Changing a minibinder against the Hpt domain-containing protein from Vibrionaceae

Target sequence: MPELIQFYIIESKERVGIISKAEKEKDFQTLEFETHTLGSSALTLGNIALSAISREIELHCMQQQFDEALEKSALLPDIASKSFSALETRNAQGFTK

Starting binder sequence: PSEEVRRLAERYREVRRNPPREPDPEVERIFERAVELLLESEDEGDRAIAAYIVMMMAELMIRNVYPDDPEVVRIAREYKDRAIAFLRSL

A model of the two together, with the target as the first chain:
Amino acid sequence: MPELIQFYIIESKERVGIISKAEKEKDFQTLEFETHTLGSSALTLGNIALSAISREIELHCMQQQFDEALEKSALLPDIASKSFSALETRNAQGFTK
Amino acid sequence: PSEEVRRLAERYREVRRNPPREPDPEVERIFERAVELLLESEDEGDRAIAAYIVMMMAELMIRNVYPDDPEVVRIAREYKDRAIAFLRSL
């Protein structure tokens, strides 16, 4: 579990970077795919706040609400950073049963 | 994690950096190996990382690489769901 969580955080930080690039380039195809993927993995690993914002961005893309998608995507790095820090803290304390 | 899982993760990272939108044998090979590790490995840490890779490769296969191949989509969905179930059981 601790190794999985650290692997997830590293991978997800890089994915947030990809999403930020897609936002700047207005690459809505990439934005939709990557926020879907981030939201799915975040939900699976219990990272609910990150999953929620990722889902919102994905839905805006799907509904062709592109200004809203860009607006929410601009908020993602800060929300993700806080979520990763919280998850790192929980991981250090242990998820053991 | 085992050396094999570390190598598989590096191959996955290369794909993540430049995700294909066309049939790609490397995506298939990574997916198949990750599935084998998820199902057969005795190391829970290796299985957990493999399950994550199964999820990621399945997303690529369903949405980008093989969206018009219903048999591949069916198989990718099945193993994605099994990977999710495993990860949630931890």

Every structure here is a prediction, and each verdict on binding is computed from the modelled interface rather than measured.

1. Q: What do G45R, Y52A, M56L and R63Y do to the starting binder? A: It is predicted to bind better, and this variant becomes the working design. On binder helix 3, R45 reaches target M1 and forms a salt bridge with E3, which glycine hardly touched. A52 keeps target F7 but loses E11, while L56 moves from target T37 to F7 and E11. Y63 retains target F33, giving up H36 and a salt bridge to E32. The new charge pair may help, but no change is tested alone.

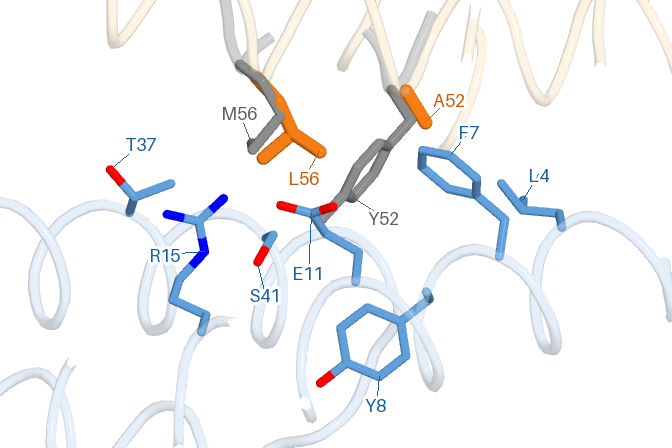
Y52A and M56L near target F7, E11 and T37, with old side chains gray, new ones orange and target residues blue. Only one of the repeated predictions is pictured each time, with dashes for its possible hydrogen bonds; some don't hold up in repeat predictions, and the text doesn't count them.

2. Q: How does the working design respond to A48W, E59I and I84H? A: It is predicted to bind far worse, so the changes are dropped. Binder E59 lay against target F33 and hydrogen-bonded to H36; isoleucine cannot make that bond and meets T37 instead. W48 touches target M1 and L4, as alanine did, and H84 gains a hydrogen bond to target T44. Losing the H36 bond is one plausible cost.

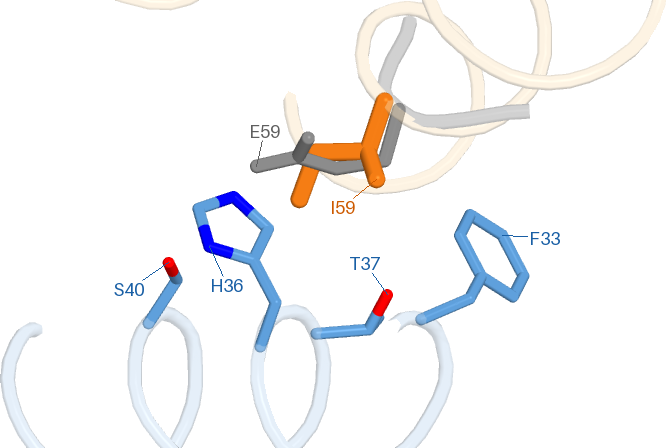
E59I beside target F33, H36 and T37.

3. Q: What about R17H, E59S and I84Y? A: These are predicted to destabilize the complex greatly and are not kept. On binder helix 1, H17 replaces a salt bridge to target E14 with a hydrogen bond. The short S59 scarcely reaches target F33 or H36. Y84 rests on target L43 and T44, but binder M55 loses S41 and T44, so the larger ring may gain its contacts at a neighbor's expense.

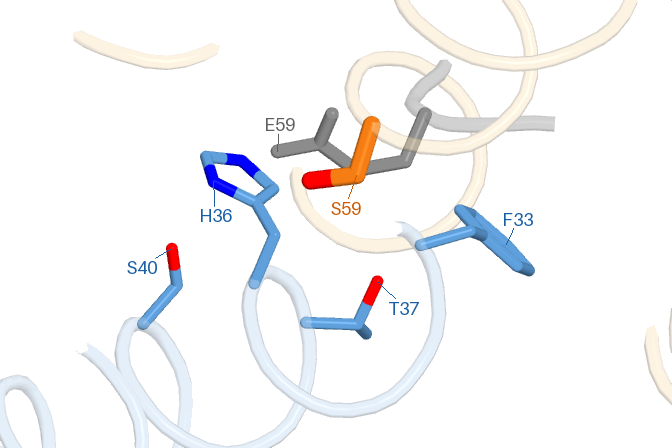
E59S with target F33, H36 and T37.

4. Q: What follows from R13K, L39E and E40Q? A: The variant is predicted to bind about as well, and the working design stays. K13, like the arginine before it, only grazes target F7 and E11. Binder positions 39 and 40, on helix 2, have no lasting contact with the target before or after, which probably explains their tolerance.

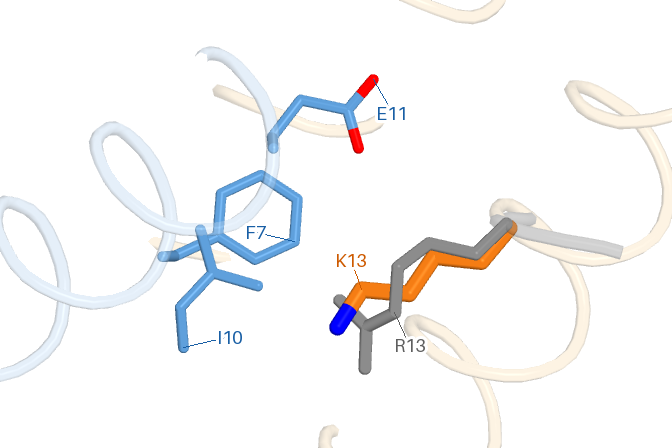
R13K near target F7, I10 and E11.

5. Q: How do Y12Q, R21E, E59V and L87K fare? A: The binder is predicted to bind far worse, and none is retained. It cannot be placed reliably, so only the old contacts offer clues. Binder Y12 hydrogen-bonded to target E11 and R15, binder E59 to target H36, and L87 on helix 4 nestled against target L4 and T44. Disturbing those bonds while putting charge into a hydrophobic contact could be costly.

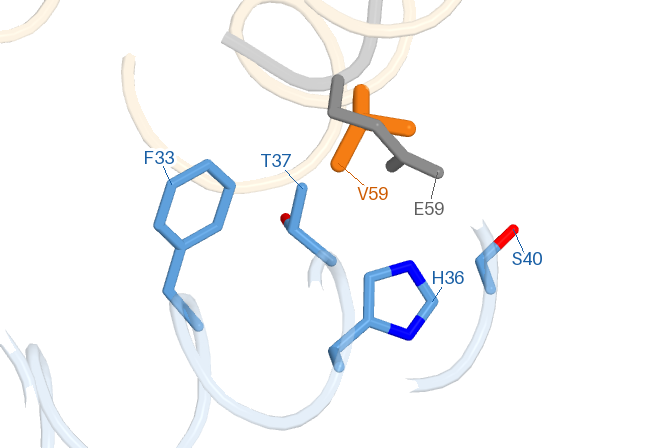
E59V near target F33 and H36, with the variant laid onto the earlier design's pose.

6. Q: What is the effect of R16M, R45I and I49M? A: The set is predicted to destabilize the complex severely and is discarded. M16 trades salt bridges with target E11 and E14 for contact with F33. I45 still touches target M1 and E3 but cannot pair with the acid's charge, and M49 stays on target F7. Removing two positive side chains from an acidic surface is the likeliest explanation.

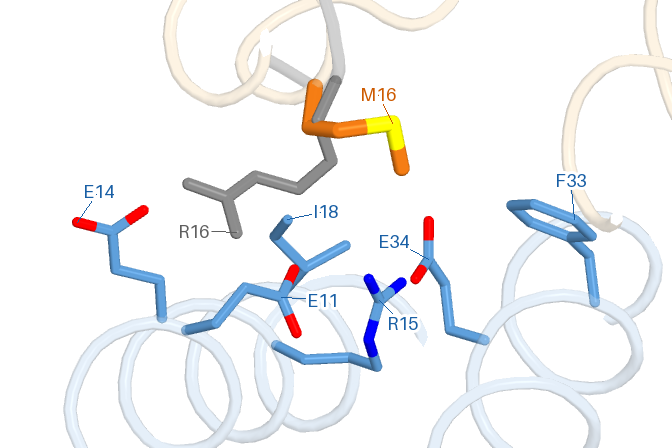
R16M among target E11, E14, R15 and F33.

7. Q: Where do E44W, M55N and L56H, all on helix 3, lead? A: To a binder predicted to bind far worse, leaving the working design unchanged. No dependable pose emerges. Previously binder E44 touched target M1, M55 covered target S41 and T44, and L56 met target F7 and E11. Polar replacements at 55 and 56 may be poor substitutes for that nonpolar packing.

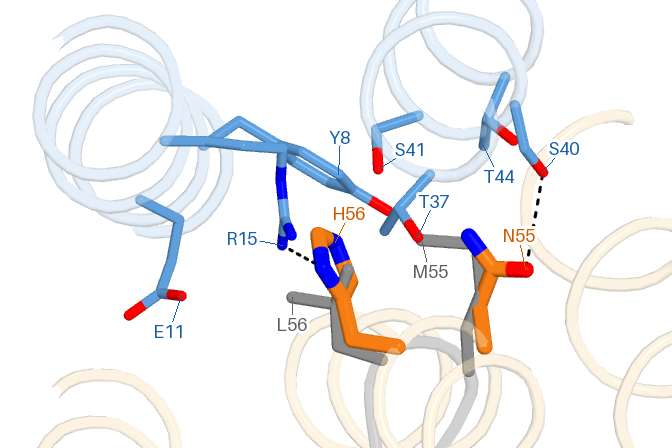
L56H and M55N near target E11, S41 and T44.

8. Q: What happens with Y12E, L56Y, L60V and R88S? A: This variant is predicted to bind much worse and is set aside. Its placement is uncertain, so the new contacts are unknown. Y12E puts an acid where tyrosine bonded to target E11, inviting repulsion. Binder Y56 may crowd target F7, and V60 may fall short of target F33. The old R88 only brushed target L43 and T44.

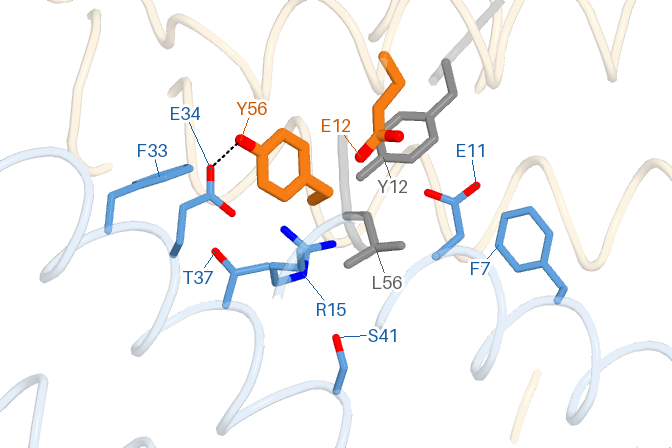
L56Y and Y12E with target F7, E11 and R15.

9. Q: And with R13M, L56V, L60R and L90F? A: They are predicted to destabilize the complex greatly, and none carries forward. The model settles on no trustworthy arrangement. Binder R13 and L90 had only glancing contacts, whereas L56 lay against target F7 and E11, and L60 against target F33. Shortening one of these two leucines and giving the other a charge seems the more probable cause.

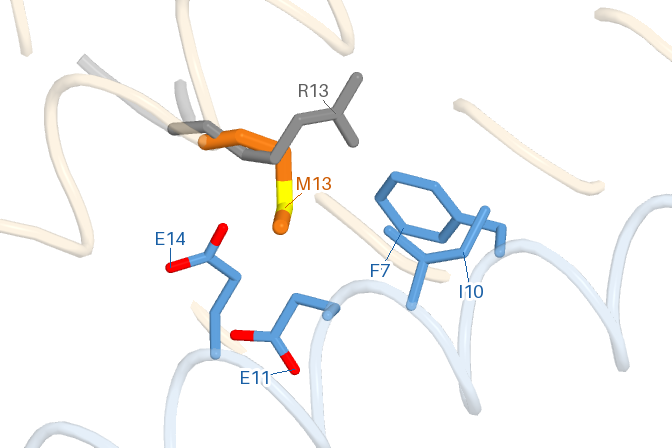
R13M beside target F7, I10, E11 and E14.

10. Q: What comes of R16E, R17Y, R45N and L60T? A: The result is predicted to bind worse, so the working design stands. Binder E16 gains a salt bridge to target R15 but sits near the like charges of E11 and E14. Y17 loses the bridge to target E14, and T60 hardly reaches target F33. N45 hydrogen-bonds to target E3 and the M1 backbone, perhaps partly replacing arginine's salt bridge.

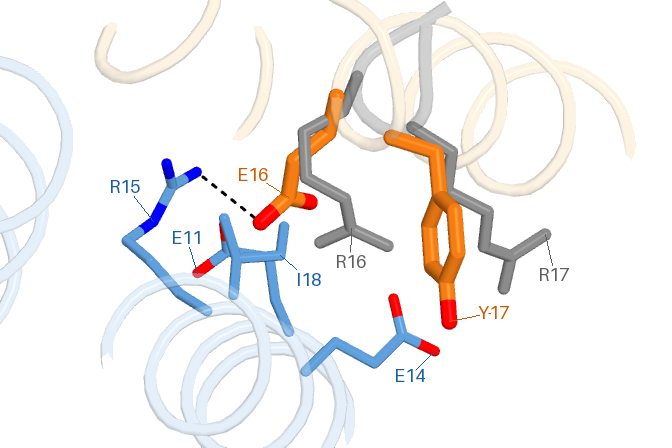
R16E and R17Y near target E11, E14 and R15.

11. Q: How do A52Y, I84Q and R88H affect the complex? A: They are predicted to destabilize it and are not adopted. Y52 spreads across target L4, F7, Y8, S41 and L45 and hydrogen-bonds to E11. On helix 4, Q84 and H88 both hydrogen-bond to target T44, the latter through its backbone. Meanwhile binder E44 and R45 lose target M1, and M55 loses target S41. With so much gained, the contacts do not readily explain the outcome.

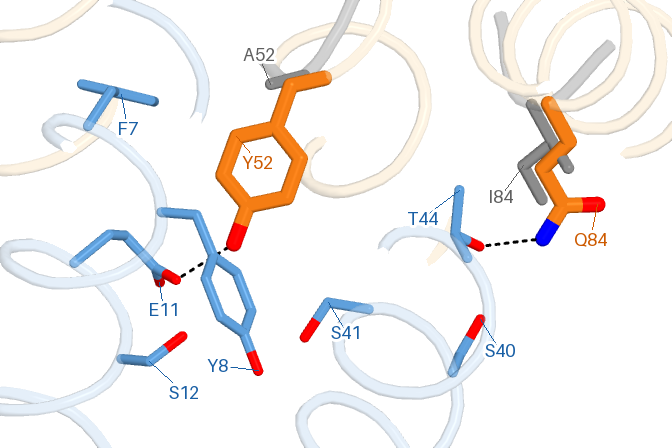
A52Y and I84Q among target F7, Y8, E11 and T44.

12. Q: What do R21T, A48F, E59Y and L90D bring? A: The binder is predicted to bind far worse, and the set is dropped. Y59 lies along target H36 and T37 and hydrogen-bonds to S40, but gives up the H36 bond and F33 contact. F48 keeps target L4 yet loses M1, as binder E44 and R45 also do, suggesting crowding. In the loops, D90 picks up target M1 and T21 loses a faint contact with target Q29.

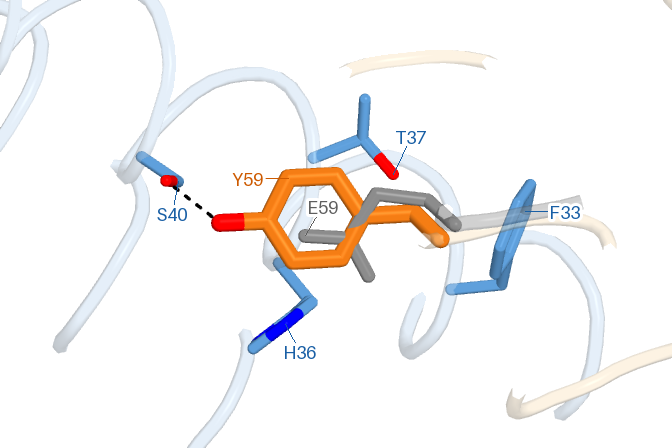
E59Y beside target H36, T37 and S40.

13. Q: What if the changes are R21G, E44R, I49K and N64D? A: They are predicted to destabilize the complex severely, so the working design remains. There is no reliable pose to inspect. Binder I49 had rested on target F7, and a charged lysine probably suits that ring poorly. Binder E44 had touched target M1, while R21 and N64 were marginal to the interface, though any of these could contribute.

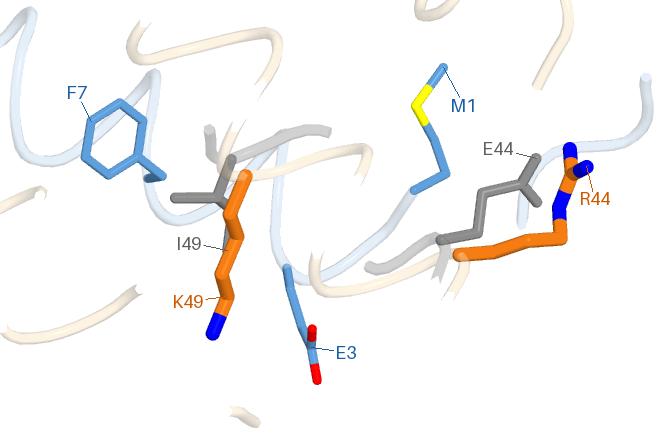
I49K and E44R near target M1, E3 and F7.

14. Q: How does a binder with R13K, R45T and M55N compare? A: It is predicted to bind far worse and is not kept. T45 touches target E3 without a salt bridge and loses M1. N55 merely skims target S41 and T44, where the longer methionine fitted closely. Since R13K was tolerated in trial 4, suspicion falls on positions 45 and 55.

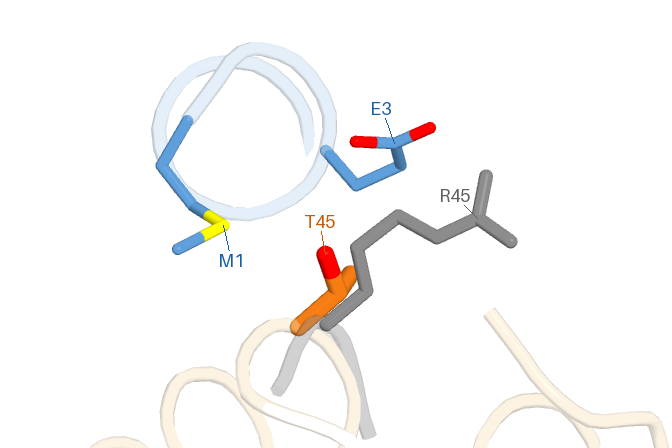
R45T with target M1 and E3.

15. Q: What results from R13Y, I49D, E59Q and Y63M? A: The combination is predicted to destabilize the complex greatly and is left behind. No convincing pose is found. D49 puts a short acid where isoleucine met target F7, a likely penalty. Binder E59 and Y63 both lay against target F33, so that patch may suffer too, whereas R13 had little contact to lose.

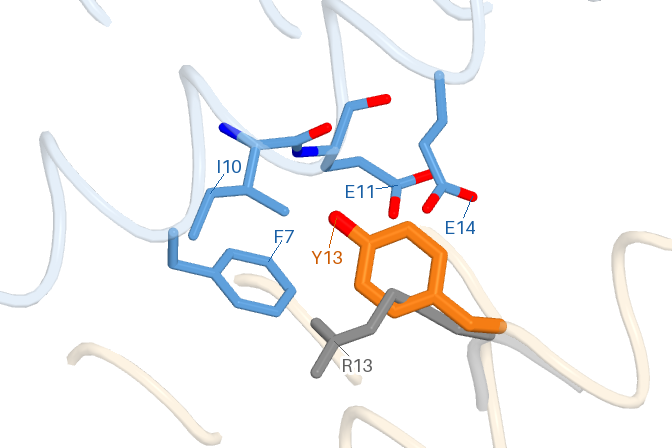
R13Y near target F7, I10 and E11, with the variant laid onto the earlier design's pose.

16. Q: What about R16A, A52Y and N64V? A: These are predicted to stabilize the complex, and all three enter the working design. Where A52 met only target F7, Y52 reaches target L4, Y8 and L45 and hydrogen-bonds to E11. V64 settles against target F33, which asparagine only grazed. A16 surrenders salt bridges to target E11 and E14 but removes a positive charge beside target R15. Y52 also appeared in trial 11, so its value seems to depend on the accompanying changes.

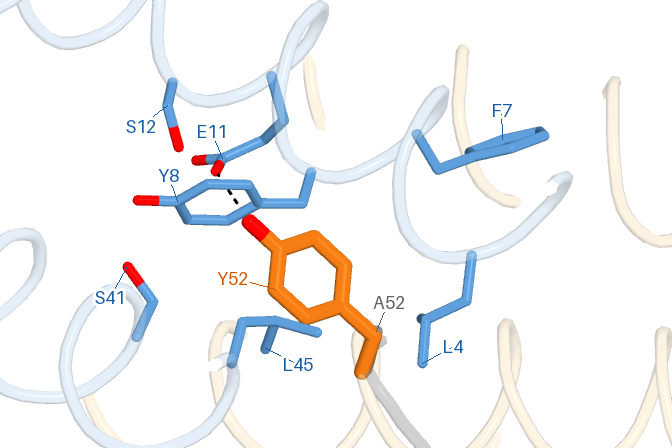
A52Y among target L4, Y8, E11 and L45.

17. Q: How do R45G, M55E, E59A and Y63E play out? A: The variant is predicted to bind far worse than the working design and is discarded. The pose shifts, G45 loses the salt bridge to target E3, and A59 loses the hydrogen bond to target H36. E55 bonds to target S40 instead of covering S41 and T44, while E63 keeps target F33 but not H36. Helix 3 appears to loosen at several points together.

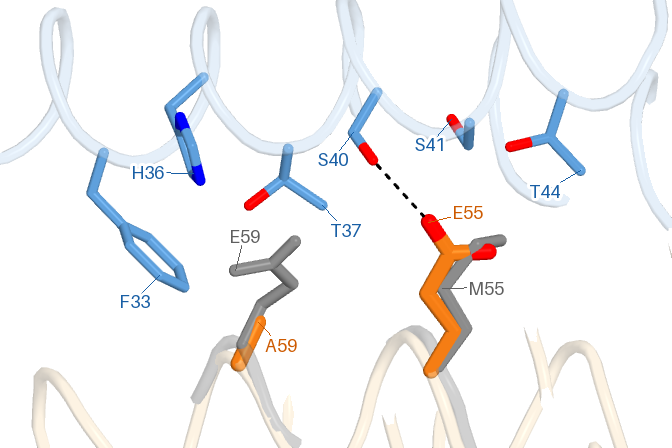
E59A and M55E near target H36, S40, S41 and T44.

18. Q: What is the effect of P1M, R45N and E59A? A: They are predicted to destabilize the complex severely, and none is retained. The binder shifts, and its first residue leaves target E3 and F7. N45 makes no lasting contact, and A59 ends up faintly touching target L4 rather than F33 and H36. As in trial 17, replacing both R45 and E59 accompanies a moved pose, suggesting that they help align the helix.

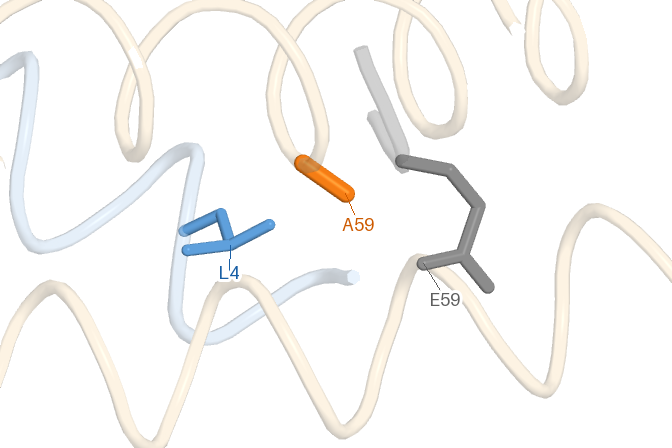
E59A and target L4, with the old binder laid onto the new pose.

19. Q: What happens with M55D, L87V and R88V? A: The binder is predicted to bind far worse, so the working design stays. D55 loses target S41 and T44. V87 preserves leucine's contacts with target L4 and T44, but V88 cannot supply the hydrogen bonds that arginine makes to the backbone of target L43 and T44. The losses at 55 and 88 are the more likely causes.

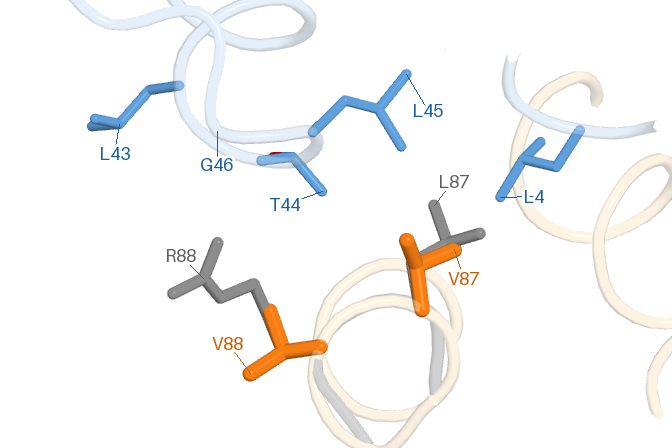
L87V and R88V beside target L4, L43 and T44.

The best design overall comes from trial 16 and is predicted to bind far better than the start. It carries R16A, G45R, M56L, R63Y and N64V, with position 52 back at its original tyrosine.

Final binder sequence: PSEEVRRLAERYREVARNPPREPDPEVERIFERAVELLLESEDERDRAIAAYIVMLMAELMIYVVYPDDPEVVRIAREYKDRAIAFLRSL

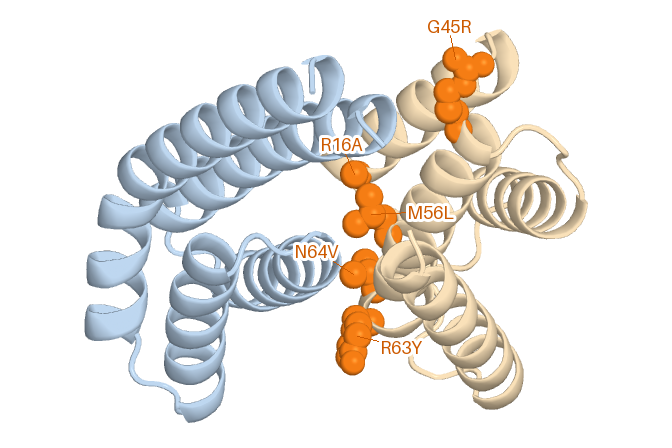
The whole final complex, with the target pale blue, the binder pale orange and side chains that differ from the start as orange spheres.

What does this target want from a binder? The predictions favor an interface carried by helix 3, with nonpolar packing and a polar anchor toward each end: R45 pairing with target E3, and E59 hydrogen-bonding to target H36. Between them they favor a small A48 against target M1 and L4, a hydrophobic I49 on target F7, M55 over target S41 and T44, and L56 against target E11. In the right company, Y52 adds broad aromatic packing and a hydrogen bond to target E11.

Binder L60, Y63 and V64 offer hydrophobic surfaces to target F33. From the flanking helices, Y12 and R17 make polar contacts with target R15 and E14 respectively, L87 covers target L4 and T44, and R88 bonds to the target backbone at L43 and T44.

The predictions disfavor sets that replace R45 or E59, put charge at 49, put polar side chains at 55, add bulk at 48, or swap out the leucines at 56 and 60. Because every trial combines several changes, each of these preferences remains an inference.